# Mutating a minibinder against a bacterial regulatory domain protein

The target was a bacterial regulatory domain protein, possibly a single domain of it.

Target sequence: MPILSGDEIPIKEDELDSLAMKTFLKTLDILGGPRKLILYRNLTWVPSLIEACYAVILRDRYMKTEAEIAEFLGLTKQTVRNILKADPDIVLDVLEDELKKKEIKTHVAGGLAKLAYRKVKEELGIE

Starting binder: EEDISDEEFDRFLRRLRRLLMQAVARRLRRGASPSAVRMFERFVERLLREIARAWREEERRRR

Backbone model:
Amino acid sequence: MPILSGDEIPIKEDELDSLAMKTFLKTLDILGGPRKLILYRNLTWVPSLIEACYAVILRDRYMKTEAEIAEFLGLTKQTVRNILKADPDIVLDVLEDELKKKEIKTHVAGGLAKLAYRKVKEELGIE
Amino acid sequence: EEDISDEEFDRFLRRLRRLLMQAVARRLRRGASPSAVRMFERFVERLLREIARAWREEERRRR
């Protein structure tokens, strides 16, 4: 029943791609610019941050459920829930500490993506 | 501020590309929708170009 329905708002792939890229690039700006990626010892968090950017947009703009997002992205429902429940308002405090260690933990990806997407929406003048 | 050679940056980009394309391959194995996989592939290629562009622009500013 719930797994058979939920695509009432069709995904516009060109729009989703554009917003996801702008959002991800904004996360890099928050982290100090794309040049700083070369300084990180471990880059395995990068795919997780990309996924978080897509998940946040799919929830906010396309009104997809956690289950629909998980199925679309090939993630577990719990992973999507963790992304969408992350608190963007405290991410800058945690991020400052992680930048000193030059590591970004996967659990902050949701908060960072939400913060970045908020900034992107402000720059584009959308709600 | 570290000096990063063109060769070091190229190695970094190749490493990042491999990591990201491996992540895309894992999505195929886990049953992500075909359109999501295509979006991830396009995203990876565009991201690498954007990072390279940003790096070149920063190098011009530093000179």

None of these binders was made or tested in a lab, so all structures and binding effects described here are predictions.

## S33->L + R42->K

S33->L + R42->K was predicted to be tolerated, with no real change from the starting binder, which stayed on as the reference. In the loop between the binder's two helices, S33 had rested against target F72, whereas leucine only grazed target E71 and F72. On helix 2, R42 had formed salt bridges with target E13 and D17, and lysine kept neither. Those charge pairs appeared dispensable, as exposed salt bridges often are.

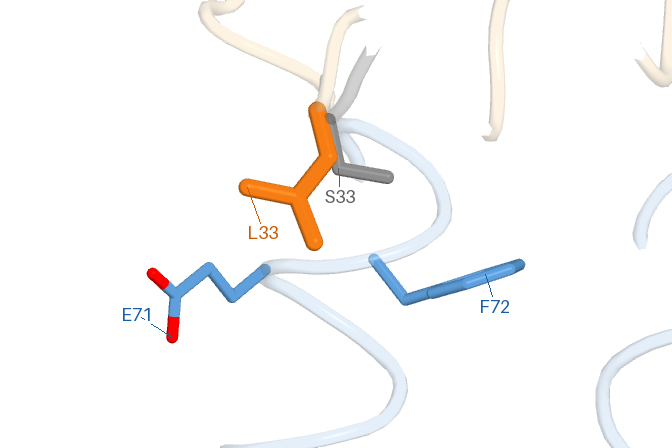
S33->L beside target E71 and F72, with the old side chain in gray, the new one in orange and target residues in blue. Throughout, dashed lines are the polar contacts of just the one model drawn; the text counts only contacts that most of the models share.

## F40->H + R42->K

Combining F40->H with R42->K was predicted to be damaging. Binder F40, on helix 2, had nestled against target I50, Y54 and L73, but histidine retained only Y54. The lysine again gave up its salt bridges, while binder F9 gained contact with target I38. Since R42->K had been tolerated in the previous candidate, the likelier problem was a polar histidine facing a hydrophobic patch.

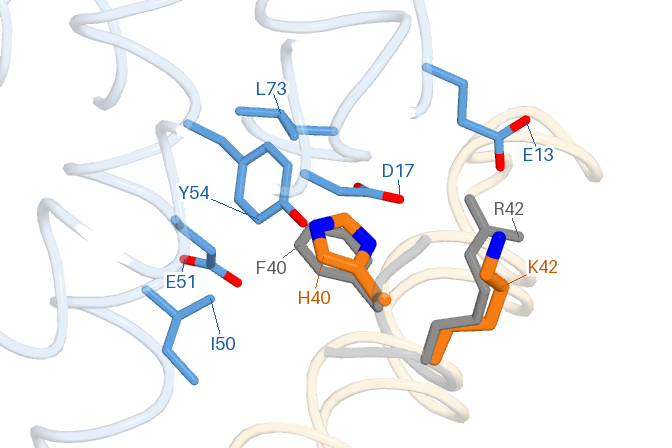
F40->H + R42->K with target E13, D17, I50, Y54 and L73.

## R15->L + L20->V

The helix 1 pair R15->L + L20->V was predicted to be damaging. Binder position 15 hardly reached the target with either side chain. Binder L20 had lain against target V46 and P47, and the shorter valine met target I50 instead. Valine's branching may have suited this helical site poorly, but the mutations were not separated, and new contacts elsewhere left the cause unclear.

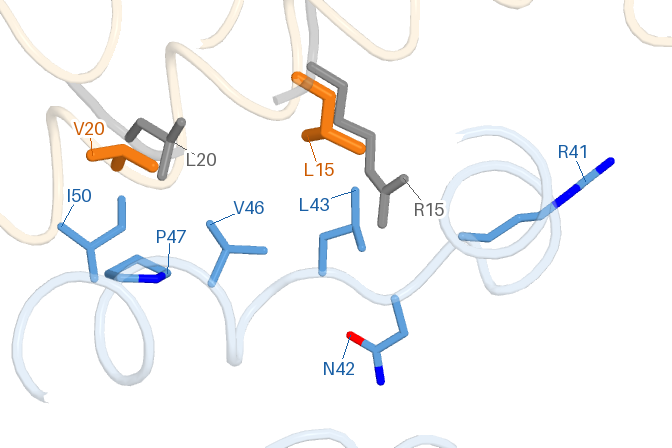
R15->L + L20->V near target R41, L43, V46, P47 and I50.

## E2->P + R27->N

E2->P + R27->N was predicted to be advantageous, and this candidate became the reference. In the binder's N-terminal tail, E2 had only skimmed the target, while proline settled against target L39. On helix 1, R27 had made a salt bridge with target E51, which asparagine replaced with a hydrogen bond. Nearby, binder A32 gained contact with target L73, although binder F40 lost target I50.

Proline may have steadied the tail against a nonpolar neighbor, and the compact asparagine may have let the loop sit closer. Either mutation, or both, could account for the gain.

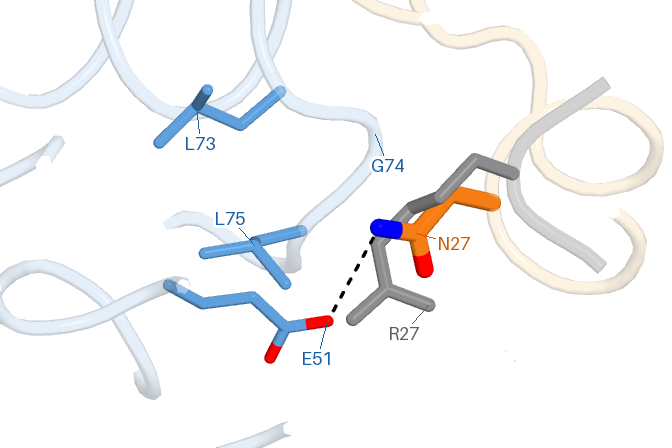
R27->N alongside target E51, L73, G74 and L75.

## F12->M + G31->N

For F12->M + G31->N, the predicted effect was damaging. On binder helix 1, methionine reached the same target residues as F12 had: L37, I38 and L43. Binder loop position 31 remained at the fringe of target E71, but its neighbor A32 lost target L73. A flexible methionine might fill the patch less well than a ring, or the loop might need glycine's backbone freedom. The contacts did not settle which.

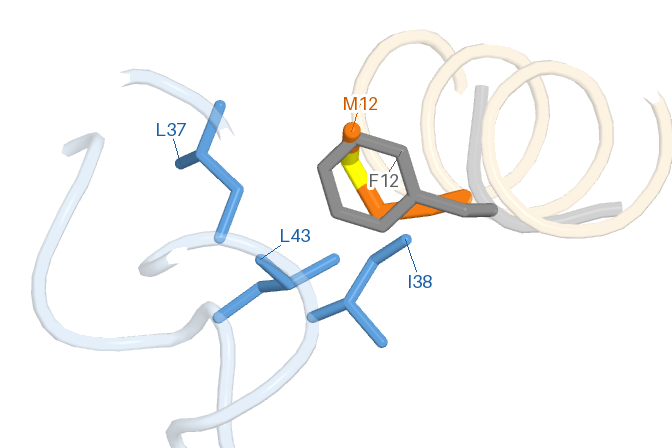
F12->M facing target L37, I38 and L43.

## F9->I + A36->L

The candidate carrying F9->I + A36->L was predicted to be damaging. Both new side chains actually added contact: binder I9, on helix 1, engaged target I38, and binder L36, on helix 2, reached target L73 as well as F72. However, the hydrogen bond from binder N27 to target E51 disappeared, as did one joining the backbones of binder S33 and target F72. The larger leucine may have displaced the neighboring loop.

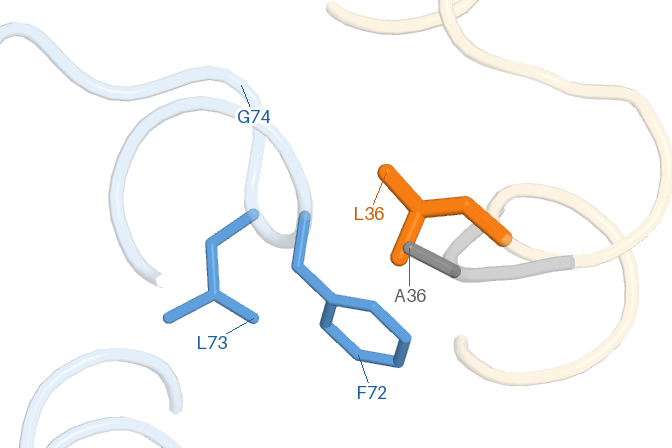
A36->L next to target F72, L73 and G74.

## I4->Y + L16->M

I4->Y + L16->M was predicted to be severely damaging. In the binder's tail, I4 had leaned on target I38, and tyrosine added target L39. On helix 1, L16 had merely brushed target L43, while methionine lay against target V46. The one evident loss was the hydrogen bond between binder N27 and target E51. The new side chains might have shifted the binder's seating, but the contacts did not explain so large a penalty.

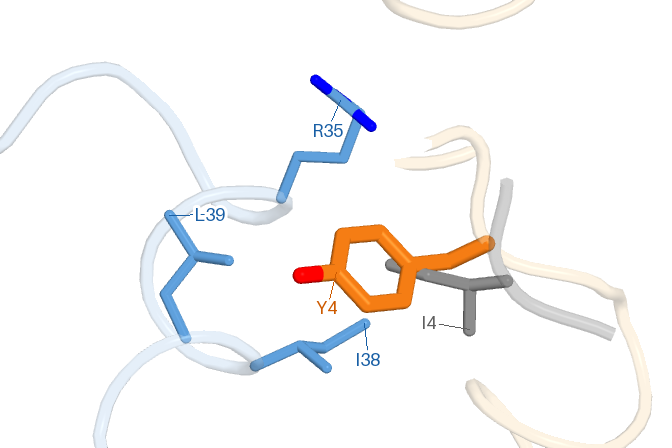
I4->Y beside target R35, I38 and L39.

## M39->R + E58->D

On helix 2, M39->R + E58->D was predicted to be strongly damaging. Binder M39 had sat among target L16, Y54 and F72. Arginine kept F72 but left the other two, forming salt bridges with target E13 and D17. Binder D58 added a salt bridge with target R35, which E58 had simply rested against.

Meanwhile, binder A32 and S33 lost their hold on target L73 and F72. A plausible reading is that new charge pairs could not repay the loss of hydrophobic and loop contacts.

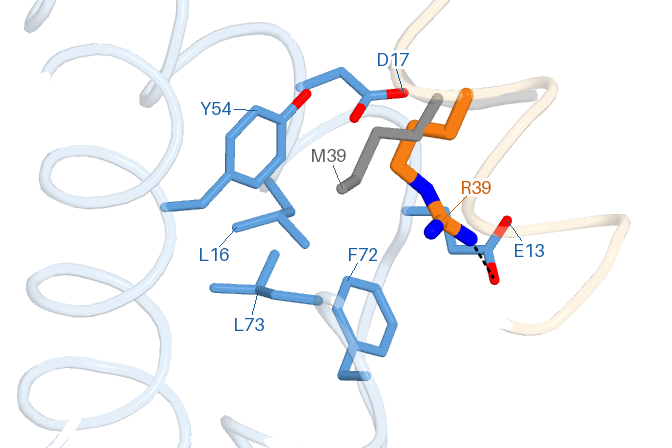
M39->R among target E13, L16, D17, Y54 and F72.

## A32->I + I51->V

A heavily damaging effect was predicted for A32->I + I51->V. In the binder's loop, A32 had fitted against target L73, whereas isoleucine met target G74. Binder position 51, on helix 2, stayed marginal to the interface. The hydrogen bonds from binder N27 to target E51 and from binder S33 to target F72 both vanished, suggesting that the loop had little room for a bulky residue, although I51->V could also have contributed.

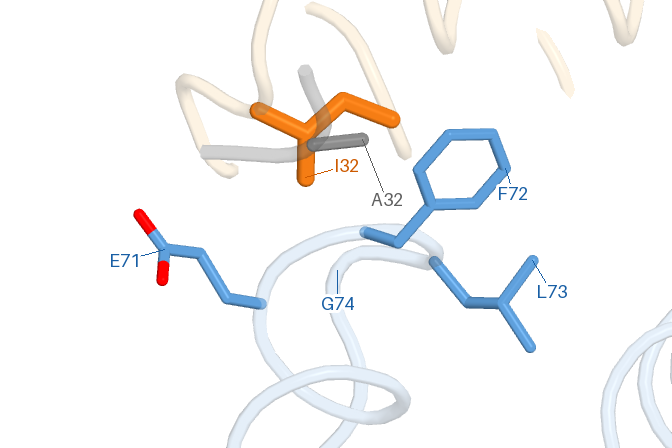
A32->I along target E71, F72, L73 and G74.

## E1->D + E8->D

E1->D + E8->D was predicted to be tolerated, essentially matching the reference, and was not carried forward. Both mutations shortened an acidic side chain while keeping its charge. At the binder's tip, D1 lost the salt bridge that E1 had made with target K36, and position 8 on helix 1 still only grazed target I38. That terminal salt bridge seemed to contribute little.

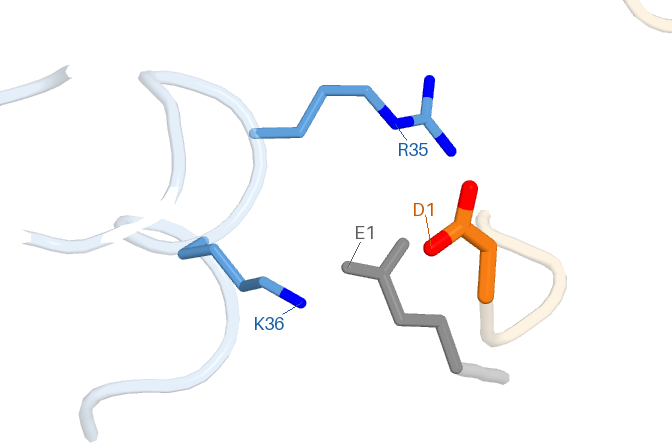
E1->D near target R35 and K36.

## F40->V + W55->E

The helix 2 mutations F40->V + W55->E were predicted to be tolerated, with no clear gain, so the reference stood. Binder V40 kept contact with target Y54 but let go of target L73. Binder W55 had lain against target R35, and glutamate formed a salt bridge with it, while binder E59 lost its own.

A ring was apparently not essential at binder position 40. Valine's nonpolar character may have suited the site better than histidine had, though the accompanying mutations differed.

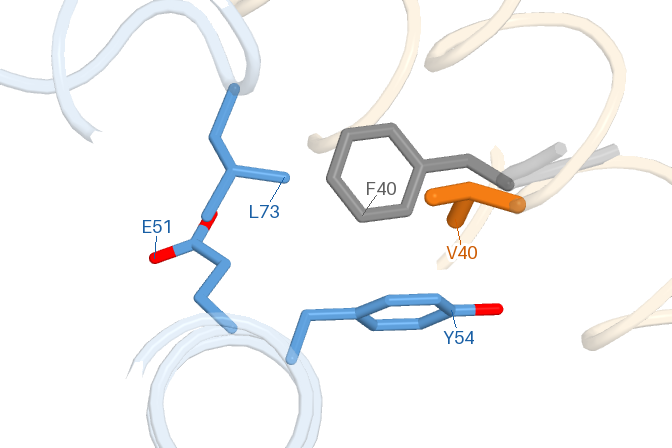
F40->V with target E51, Y54 and L73.

## R15->W + E59->W

Introducing two tryptophans, R15->W + E59->W, was predicted to be tolerated but neutral, and neither was kept. On binder helix 1, W15 settled onto target L43, which arginine had scarcely reached. On helix 2, W59 gave up the salt bridge to target R35 and found no lasting contact. The gain and loss may have canceled, or both may have been minor.

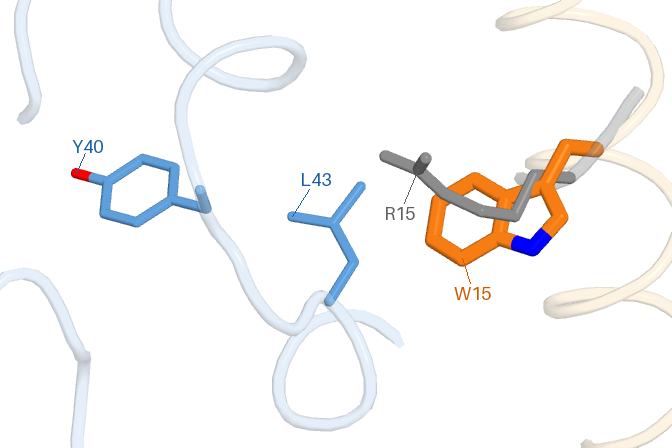
R15->W beside target Y40 and L43.

## R42->K + F43->R

R42->K + F43->R was predicted to be severely damaging. In the middle of binder helix 2, F43 had occupied a hydrophobic site formed by target A20, M21, F24, I50 and Y54. Arginine retained only Y54 from that group and paired with target D17, while binder K42 made no stable contact. Because R42->K had appeared in a tolerated candidate, replacing the well-surrounded ring with a charge was probably the main cost.

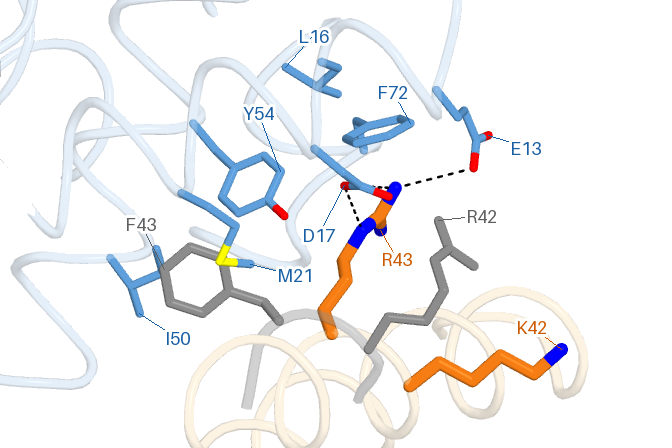
R42->K + F43->R with target E13, D17, M21, I50 and Y54.

## A36->V + R42->Y

Together, A36->V + R42->Y were predicted to be damaging. Binder V36 still touched target F72, but binder Y42 offered nothing steady in place of arginine's salt bridges. In the binder's loop, A32 lost target L73 and S33 lost its backbone hydrogen bond to target F72. Valine may have disturbed the loop, though its effect could not be separated from the tyrosine's.

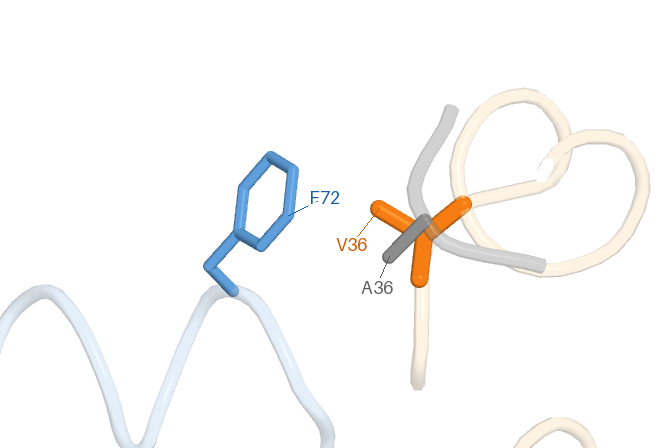
A36->V next to target F72.

## A36->T + L47->A

A36->T + L47->A was predicted to be tolerated, about level with the reference, which was retained. Binder T36 hydrogen-bonded to the backbone of target F72 and touched target L73. Further along helix 2, A47 still reached target M21 and F24, as leucine had.

The binder's loop lost the same contacts as it had with leucine or valine at position 36. Threonine resembles valine in shape, so its hydroxyl may have compensated by supplying a replacement hydrogen bond.

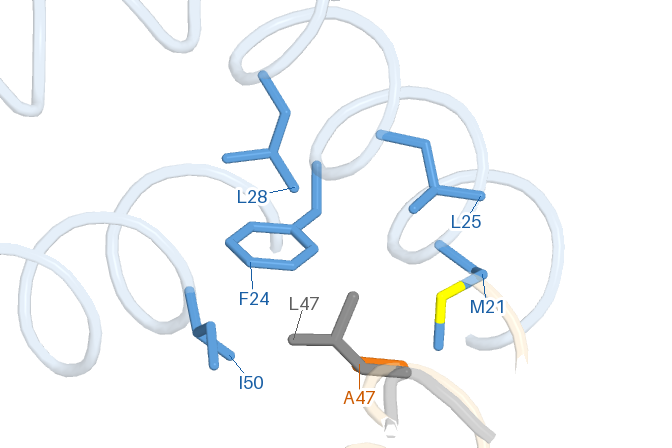
L47->A facing target M21, F24, L25, L28 and I50.

## A32->H + S35->N

The prediction for A32->H + S35->N was strongly damaging. Binder H32 traded target L73 for target G74, hydrogen-bonding to its backbone. Early in helix 2, N35 pressed against target F72, which serine had only brushed. Yet binder A36 and the backbone of binder S33 both lost their links to F72, and binder N27 lost its bond to target E51. As with isoleucine, a larger residue at position 32 may have unseated the loop.

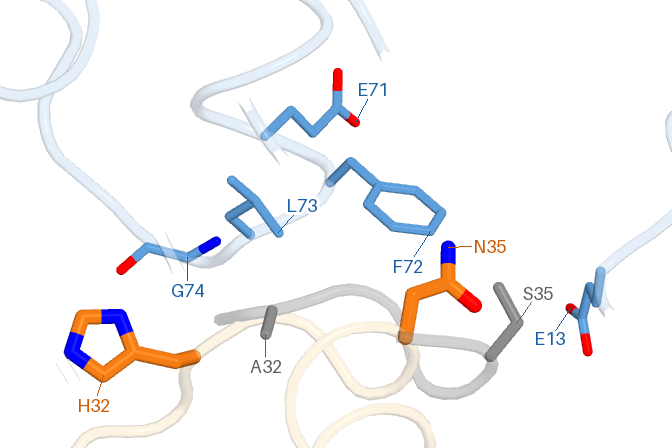
A32->H + S35->N near target E13, E71, F72, L73 and G74.

## E1->D + R30->G

E1->D + R30->G was predicted to be advantageous, and both mutations joined the reference. Binder D1 lost the salt bridge to target K36. At the end of binder helix 1, R30 had rested on target G74, which glycine hardly touched. Elsewhere, binder R62 gained contact with target R35, and binder L19 lost target T44.

These contacts did not explain the improvement. E1->D had been neutral alongside E8->D, so glycine may have eased the turn into the loop, but R30->G was never tried alone.

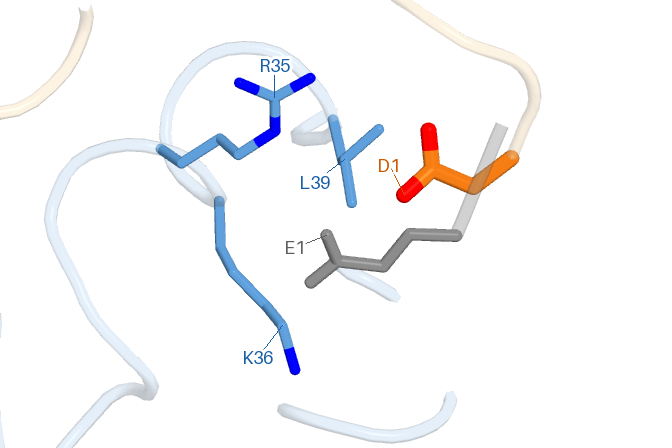
E1->D with target R35, K36 and L39.

## N27->T + R46->K

Against the updated reference, N27->T + R46->K was predicted to be damaging. Binder N27 had hydrogen-bonded to target E51 and to the backbone of target L73, and threonine made neither bond. On helix 2, K46 preserved arginine's contact with target M21. The lost hydrogen bonds seemed the likelier cause, perhaps because threonine's hydroxyl lacked the reach of asparagine's amide.

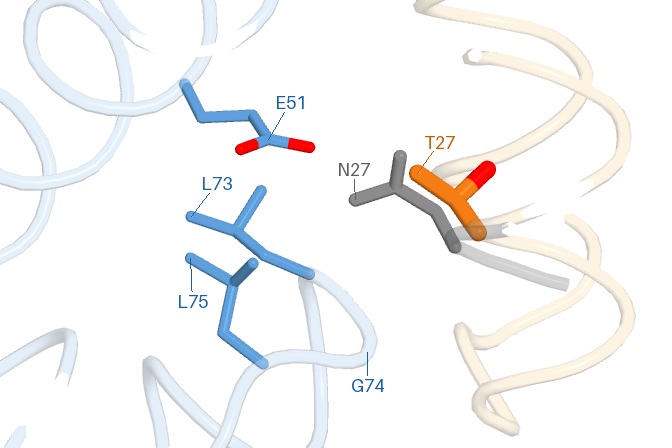
N27->T alongside target E51, L73, G74 and L75.

## The final design: E1->D + E2->P + R27->N + R30->G

The best design carried E1->D + E2->P + R27->N + R30->G. Together, these mutations were predicted to be highly advantageous over the starting binder, and the interface was modeled with confidence.

Final binder: DPDISDEEFDRFLRRLRRLLMQAVARNLRGGASPSAVRMFERFVERLLREIARAWREEERRRR

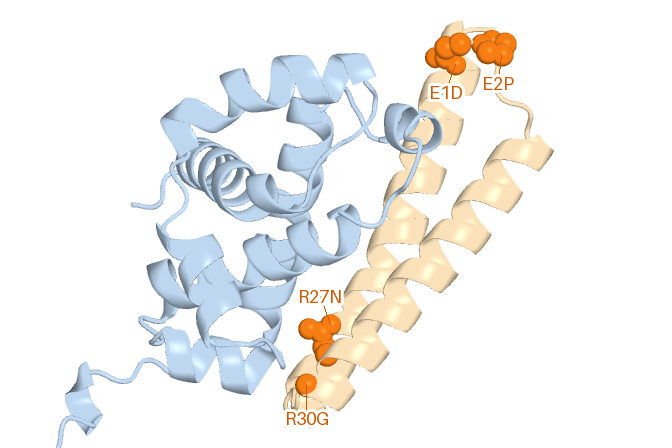
The whole final complex, with the target in pale blue, the binder in pale orange and side chains that differ from the start as orange spheres.

## What this target wants from a binder

The predictions favored a hydrophobic face spanning both binder helices. On helix 2, that meant an aromatic F43 in the site around target M21, F24, I50 and Y54, a nonpolar M39 against target L16, Y54 and F72, and phenylalanine or valine at position 40. On helix 1, F12 covered target L37, I38 and L43, while binder L19, L20 and A23 gathered around target P47. Candidates with arginine at binder position 39 or 43 fared much worse despite new salt bridges.

Around the binder's loop, the predictions favored compact residues: asparagine at 27, glycine at 30 and 31, alanine at 32, and alanine or threonine at 36. Every candidate that lost the hydrogen bond from binder N27 to target E51 was predicted to be damaging, and both that enlarged position 32 were severely so. Salt bridges from binder positions 1, 42 and 59 appeared more expendable. The changes to avoid, on these predictions, were those that put charge into the hydrophobic center or added contacts at the expense of the close fit against target E51, F72 and L73.